Substitutions in a helical minibinder against a bacterial protein-L-isoaspartate O-methyltransferase, round by round

The target is protein-L-isoaspartate O-methyltransferase from bacteria, an enzyme that helps repair damaged aspartate and asparagine residues in proteins. All structures and binding outcomes described here were computed; none was measured.

Target sequence: MNDIERYKSAREAMVNSYIRGVIRDEHVINAMDKVPRHEFVEDQWRAYAYENRPLPIGSDQTISQPFIVATMTEALKIRPGDRVLEVGTGSGYQAAVLCELGADVYSLEIKPNLAISAKKNLERSGYPEVHVKCADGYSGWEEEAPFDKIIITAAPPTVPRELVHQLGPHGRLVLPLGERNQELMLFYKSKDGLHSEELAEVRFVPMTGKIQEESK

Starting design, 64 residues: MEELKAIVARLKELLEIFPDSRARTGVDWFYNEGPDDIDEDSPEAKRMVRYFKRALEELEAELR

Co-folded model of the target and the binder:
Amino acid sequence: MNDIERYKSAREAMVNSYIRGVIRDEHVINAMDKVPRHEFVEDQWRAYAYENRPLPIGSDQTISQPFIVATMTEALKIRPGDRVLEVGTGSGYQAAVLCELGADVYSLEIKPNLAISAKKNLERSGYPEVHVKCADGYSGWEEEAPFDKIIITAAPPTVPRELVHQLGPHGRLVLPLGERNQELMLFYKSKDGLHSEELAEVRFVPMTGKIQEESK
Amino acid sequence: MEELKAIVARLKELLEIFPDSRARTGVDWFYNEGPDDIDEDSPEAKRMVRYFKRALEELEAELR
């Protein structure tokens, strides 16, 4: 069995063991089964890529657990053609999953080495169209706003107000919120205003940059 | 919406030739979920049309 077949089998096992039990949206499940997660980790971690755990990607950052990626993706209710802002590109894996669902993804990464490696990962994995910019996510991406969906993959101390302003009508925003006891939160706009829902307890890396200054 | 349906129908035909295309995810979404709940004059509907048009152009280019 060659490496392609081995990774395909491991990905199927990941989906069947950790994703189908918690995710009901078949399009999200199928995207998780197609995106080659092993291409988004360092060589020493490829053997563990399809386990349901975070893995190191450098710069004290991690690739999120597969079930967390799927949960956040499902909460956004991605449709083909959605414009999606991601804050915290990391390895690029979350962006690839969104892109597989037909999103036009705009992804911000504050750490230059991660932005460079994420671009490489996305290109070699078949997702070169993802827009990656090395920048502080605090102010979003004004030139490309508004976004139909926003996902933040690092935990800010408070909900970033600029990102909420860049969320379009009926938009959905998903983020981990809190310091020690973090909750994965869904925010969504309706004609009646901004609403929220708790999804799960989580542990993400802190969101760095200007958001830390504003929280004081 | 008639234009979108025609584009997606053509994509479905091309997916018989190119079964591993990423276009399959969006085509499957269209037939399973559908755009019936989407305002056809909305920006999101227009972006959806652009998505499927691009996918169609890419697959038709591969026919060569």
């Amino acid at each position: 069995m060659n490496d392609i077949e081995r990774y395909k089998s491991a990905r199927e096992a990941m989906v069947n063991s950790y994703i189908r039990g918690v995710i009901r949206d078949e399009h999200v499940i199928n995207a998780m089964d197609k995106v080659p997660r092993h291409e988004f980790v360092e060589d020493q971690w490829r053997a563990y890529a399809y386990e349901n755990r975070p893995l190191p990607i450098g710069s004290d950052q991690t690739i999120s657990q597969p079930f967390i990626v799927a949960t956040m993706t499902e909460a956004l209710k991605i449709r083909p053609g959605d414009r999606v802002l991601e804050v915290g590109t990391g390895s690029g894996y979350q962006a690839a999953v969104l892109c597989e669902l037909g999103a036009d993804v705009y992804s911000l990464e504050i750490k230059p080495n991660l932005a460079i490696s994420a671009k490489k990962n996305l290109e070699r994995s078949g997702y070169p169209e993802v827009h990656v910019k090395c920048a502080d996510g605090y102010s979003g991406w004004e030139e490309e706003a508004p976004f139909d969906k926003i996902i933040i993959t690092a935990a800010p101390p408070t909900v970033p107000r600029e990102l909420v302003h860049q969320l379009g009508p009926h938009g959905r925003l998903v983020l981990p919120l809190g310091e020690r006891n973090q909750e994965l939160m869904l925010f969504y706009k309706s004609k009646d205003g901004l609403h929220s829902e708790e999804l799960a307890e989580v542990r993400f890396v802190p969101m760095t940059g200007k958001i830390q200054e504003e929280s004081k | 919406m008639e234009e979108l349906k025609a584009i997606v129908a053509r994509l479905k035909e091309l997916l018989e030739i190119f079964p591993d295309s990423r276009a399959r995810t969006g085509v499957d979404w269209f037939y399973n979920e559908g755009p019936d709940d989407i305002d056809e004059d909305s920006p999101e509907a227009k972006r959806m049309v652009r998505y499927f048009k691009r996918a169609l152009e890419e697959l038709e280019a591969e026919l060569r």

The starting design met the target through its second and third helices. On helix 2, Arg22 formed salt bridges with target Glu100 and Glu129, Thr25 hydrogen-bonded to Glu100, and Trp29 lay against His27, Arg79 and Pro80. On helix 3, Arg47 paired with Asp148, while Tyr51 and Phe52 both rested on Pro80. Each round below was tried on the parent sequence, meaning the best design up to that point.

1. The first round combined Asp28Asn/Glu33Val/Met48Leu. Of the two, the parent sequence was the better predicted binder, so it stayed. In the parent, Asp28 and Glu33 sat at the edge of target His27, and Met48 made light contact with Arg79, Pro80 and Gly81. The variant could not be placed reliably on the target, so its new contacts are unknown, and the three changes cannot be told apart.

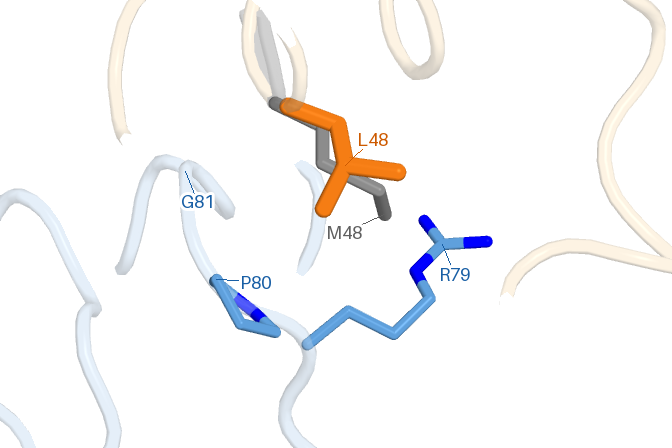
Close-up of Met48Leu, with the old side chain in gray, the new one in orange and target residues Arg79, Pro80 and Gly81 in blue. Only one of the repeated predictions is pictured each time, with dashes for its possible hydrogen bonds; the text counts only contacts that most of the models share.

2. Next came Glu62Arg, late in helix 3. Carrying it, the binder was predicted to bind about as well as the parent sequence, which was kept. Neither the glutamate nor the arginine held a steady contact with the target, which probably explains why even a reversal of charge mattered so little. Arg47 lost its packing against Gly81 in the model, without a visible cost.

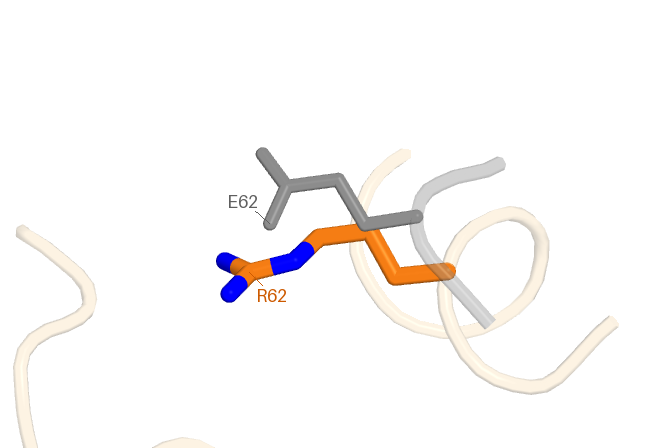
Close-up of Glu62Arg, with no target residue close enough to be drawn.

3. Tyr51Ile changed a helix 3 residue in the middle of the interface. Against the target, the variant was predicted to perform far worse than the parent sequence, which remained in place. Tyr51 had been lying against Pro80 and Gly102. Isoleucine is also greasy, but it is smaller and has no aromatic ring, so it probably covered that surface less well. The model gave no dependable pose to confirm this.

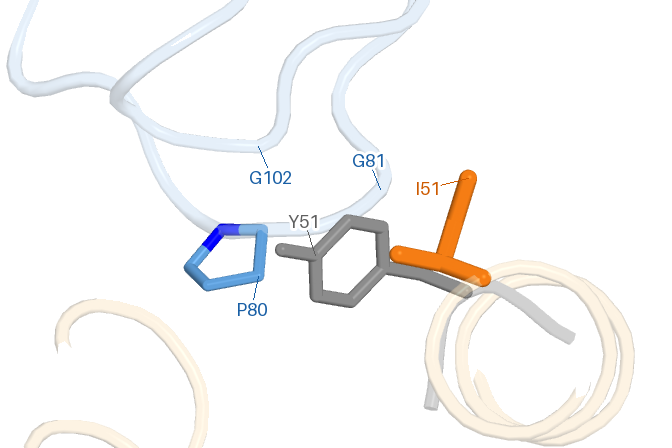
Close-up of Tyr51Ile beside target residues Pro80, Gly81 and Gly102.

4. Glu44Asp, near the start of helix 3, kept the negative charge but shortened the side chain. Versus the parent sequence, the variant was probably the weaker binder, and it was dropped. Glu44 had only light contact with target Arg79 and Asp148. A plausible reading is that the shorter acid reached the positive Arg79 less well, though the variant's own position was uncertain.

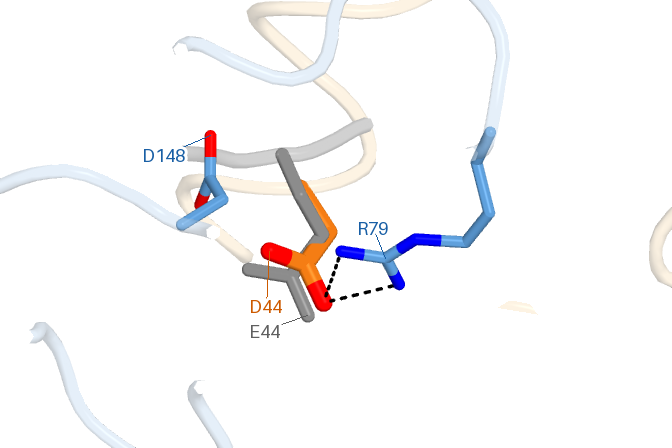
Close-up of Glu44Asp beside target residues Arg79 and Asp148.

5. Phe52Lys put a charged chain where helix 3 had an aromatic one. Predicted binding after the substitution was far worse than that of the parent sequence, which carried on unchanged. Phe52 had rested on Pro80, and a lysine probably gives up that nonpolar contact for a charge with no obvious partner there. No trustworthy pose came out for the variant.

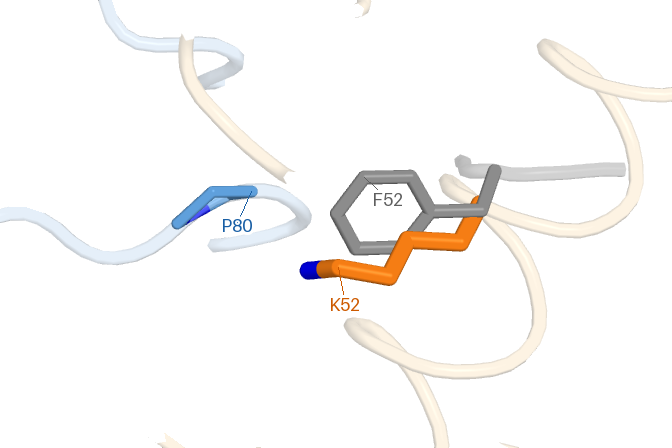
Close-up of Phe52Lys beside target residue Pro80.

6. Asp28Leu returned to helix 2, this time as a single change. With it made, binding was predicted to improve, and the variant became the new parent sequence. Asp28 had only brushed His27, whereas Leu28 settled against Glu26, His27 and Asn30. The larger nonpolar side chain likely used this patch better than a charged one. The model also gained a hydrogen bond from the backbone of Asp20 to Lys34, and one from Thr25 to Asn30.

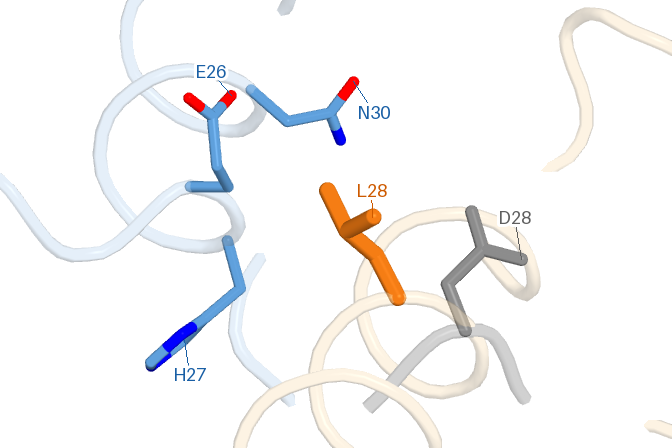
Close-up of Asp28Leu beside target residues Glu26, His27 and Asn30.

7. Asp20Ser/Trp29Tyr paired a loop change with one on helix 2. Of the two, the parent sequence was by far the better predicted binder, and it was retained. Asp20 had offered its backbone to Lys34, and Trp29 had covered His27, Arg79 and Pro80. Tyrosine is aromatic but smaller, so lost coverage is a reasonable suspicion. The round does not separate the two changes, and the variant had no reliable pose.

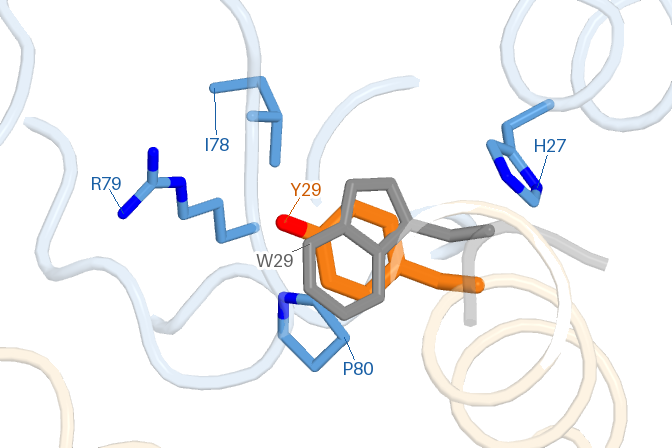
Close-up of Trp29Tyr beside target residues His27, Ile78, Arg79 and Pro80.

8. Met48Tyr placed a ring on helix 3 where the parent had a flexible chain against Arg79. Carrying it, the binder was predicted to bind far worse than the parent sequence, so the methionine stayed. Tyrosine is bulkier and stiffer, and may simply not have fitted. That remains a guess, because the variant was not placed with confidence.

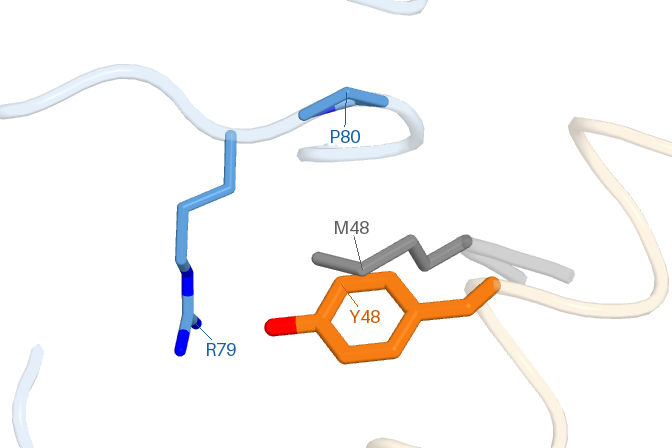
Close-up of Met48Tyr beside target residues Arg79 and Pro80.

9. Asp20Asn/Gly26Ala joined a loop change to one on helix 2. Against the target, the variant was predicted to perform better than the parent sequence, and it took over as parent. Asn20 kept the backbone hydrogen bond to Lys34, and Ala26 rested on Pro80, which Gly26 had barely reached. The added methyl group may have helped, but the two changes were not tested apart. Elsewhere, Arg22 gained packing on Glu100 but lost its hydrogen bond to the backbone of Cys99, and Arg47 came near the like-charged Arg83.

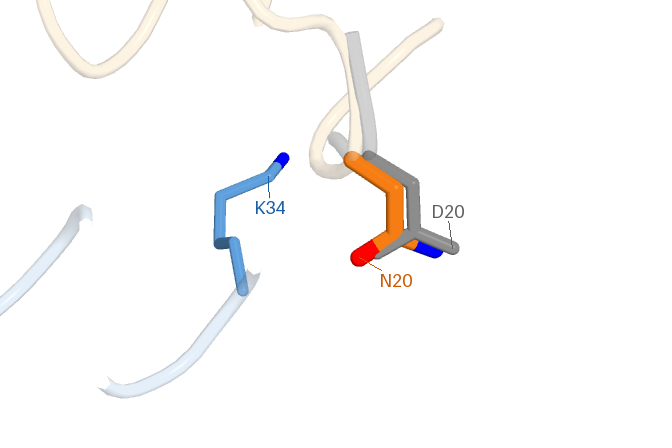
Close-up of Asp20Asn beside target residue Lys34.

10. Glu33Lys reversed a charge on helix 2. Versus the parent sequence, the variant was probably a much weaker binder, and it was not carried forward. This is puzzling, since Glu33 sat near target Asp25, where two negative charges should repel and a lysine should be welcome. The contacts do not explain the result, and the variant had no dependable pose.

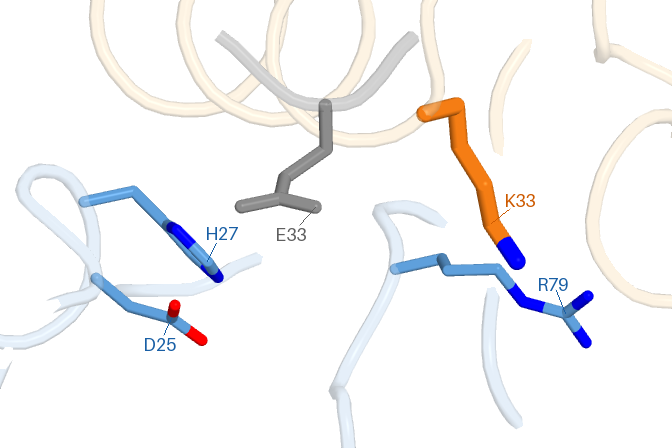
Close-up of Glu33Lys, with the variant laid onto the earlier design's pose, beside target residues Asp25, His27 and Arg79.

11. Leu15Gln/Asn32Glu/Glu33Lys kept that lysine and added two more changes. Predicted binding was again far worse than that of the parent sequence, which stayed. Leu15, on helix 1, had no steady contact with the target, and Asn32 only grazed Glu26. With three changes together and no reliable pose, the contacts cannot say which one did the harm.

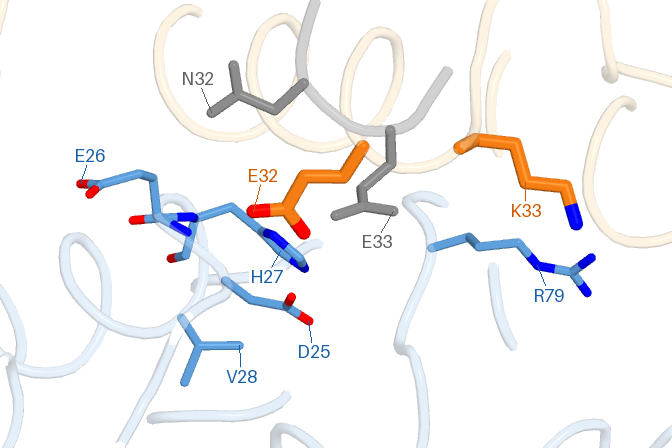
Close-up of Asn32Glu and Glu33Lys, with the variant laid onto the earlier design's pose, beside target residues Asp25, Glu26, His27, Val28 and Arg79.

12. Asn32Glu/Glu33Lys/Ala45Phe repeated the helix 2 pair, now with a phenylalanine on helix 3. With all three made, binding was predicted to improve, and this became the parent sequence. Lys33 formed a salt bridge with Asp25 and lay on His27. Glu32 hydrogen-bonded to His27 and to the backbone of Glu26 and His27, despite sitting near the like-charged Asp25. Those polar contacts may account for the gain, but Phe45 touched nothing on the target, and its share is unknown. Arg22 regained its hydrogen bond to the backbone of Cys99 and lost its packing on Glu100, while Ile38 moved off Arg79.

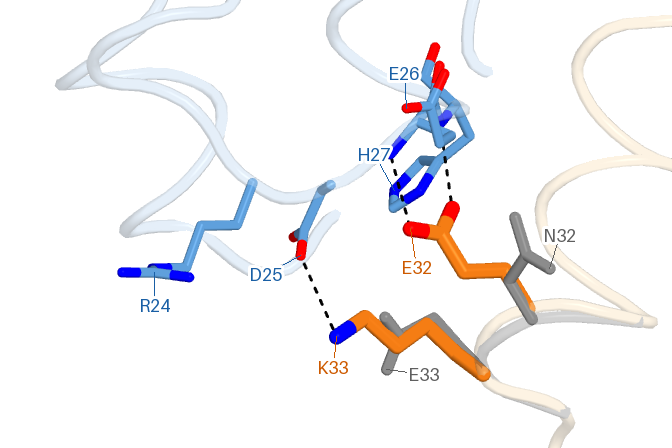
Close-up of Asn32Glu and Glu33Lys beside target residues Arg24, Asp25, Glu26 and His27.

13. Lys33Asp tested the new lysine by reversing its charge. Of the two, the parent sequence was by far the better predicted binder, and it was kept. The salt bridge to Asp25 gave way to two acids side by side, and the packing on His27 went too. Repulsion is the likely cause. Glu32 also lost its packing on Asp25 and its hydrogen bond to the backbone of Glu26.

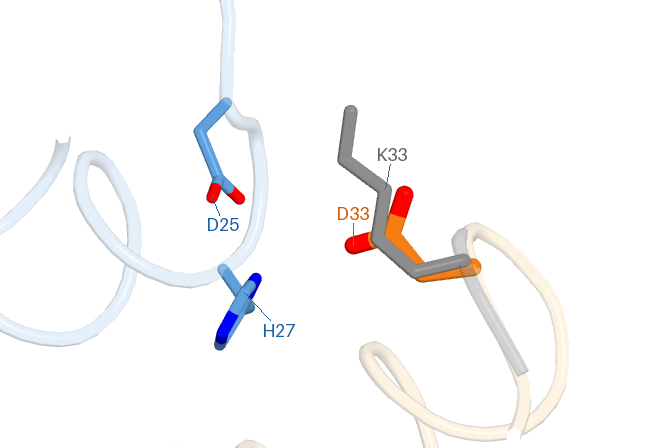
Close-up of Lys33Asp beside target residues Asp25 and His27.

14. Ile38Ala trimmed a loop residue. Carrying it, the binder was predicted to bind far worse than the parent sequence, which was left as it was. Ile38 had made only slight contact with Arg79, and Ala38 made none. So small a loss hardly accounts for so large a drop, and the contacts offer nothing further.

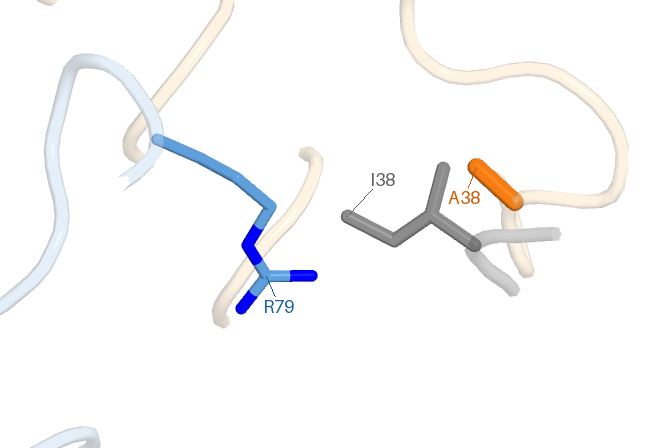
Close-up of Ile38Ala beside target residue Arg79.

15. Arg24Thr/Leu28Asn/Trp29Gln changed three helix 2 residues at once. Against the target, the variant was predicted to perform far worse than the parent sequence, which was retained. Leu28 had covered His27 and Asn30, Trp29 had covered His27, Arg79 and Pro80, and Arg24 had made marginal contact with Asn30. Swapping two nonpolar side chains for polar amides probably weakened the packing, but no single change can be blamed, and the pose was unreliable.

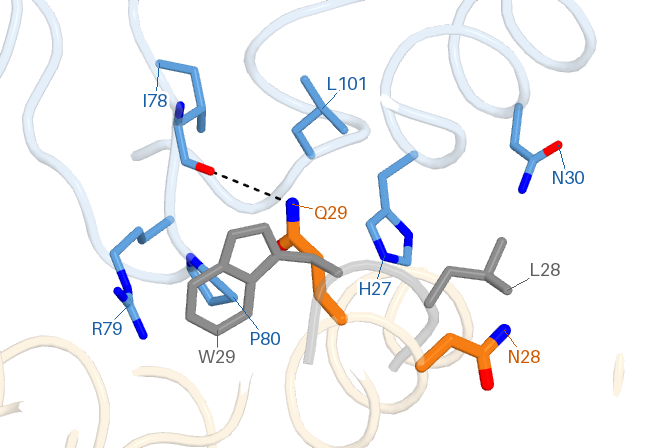
Close-up of Leu28Asn and Trp29Gln beside target residues His27, Asn30, Ile78, Arg79, Pro80 and Leu101.

16. Phe52Ser came back to the phenylalanine resting on Pro80. Versus the parent sequence, the variant was probably a much weaker binder, and it was set aside. Serine is small and polar, so it likely leaves Pro80 uncovered. The model gave no firm pose for it.

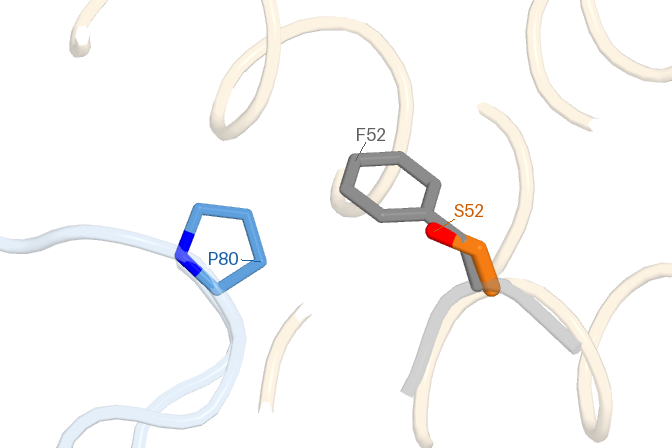
Close-up of Phe52Ser, with the variant laid onto the earlier design's pose, beside target residue Pro80.

17. Leu28Asp restored the starting residue at position 28, within the improved background. Predicted binding was far worse than that of the parent sequence, which therefore stood. Asp28 again only skimmed His27 and lost Asn30, as expected when a charge replaces a nonpolar chain. Thr25 exchanged its hydrogen bond to Asn30 for one to Lys34, Glu32 gained packing on His27, and the backbone of Ser21 let go of Lys34.

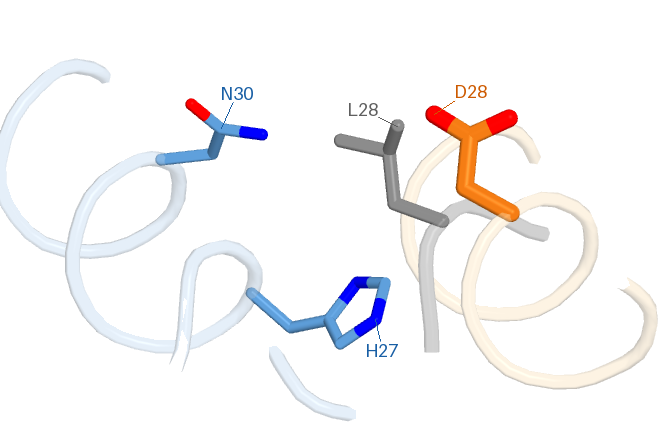
Close-up of Leu28Asp beside target residues His27 and Asn30.

The best design overall was therefore the one from round 12, predicted to bind far better than the starting design. It carries Asp20Asn, Gly26Ala, Asp28Leu, Asn32Glu, Glu33Lys and Ala45Phe.

Final design: MEELKAIVARLKELLEIFPNSRARTAVLWFYEKGPDDIDEDSPEFKRMVRYFKRALEELEAELR

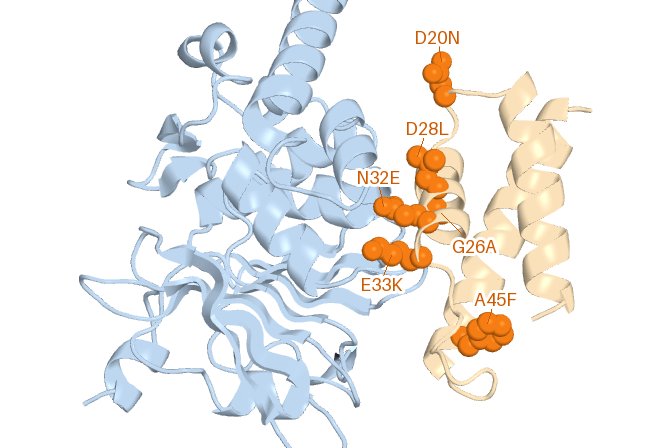
The whole final complex, with the target in pale blue, the binder in pale orange and the side chains that differ from the start as orange spheres.

What does this target want from a binder? The predictions favor a nonpolar core around target Pro80, bordered by matched charges. Position 51 wants its tyrosine and position 52 its phenylalanine; isoleucine at the first, and lysine or serine at the second, were all predicted to cost a great deal. Trp29 seems to belong to the same core, though it was only ever changed alongside other residues. Position 28 wants a nonpolar side chain against His27 and Asn30, and leucine over aspartate is the best-supported lesson, since it was tested in both directions. Position 48 favors methionine over tyrosine, and position 38 favors isoleucine over alanine, for reasons the contacts leave open.

Near target Asp25, a lysine at position 33 looks good and an acid poor, but only in the final background: the same lysine failed alone, and failed again beside Glu32 and Gln15. Arg22 and Arg47 face acidic target residues and are sensible to keep, although neither was tested. Glu44 seems to need its full length. Position 62, away from the interface, looks free to vary. Above all, the predictions advise against putting polar or charged side chains where the binder covers Pro80, and against placing an acid at position 28.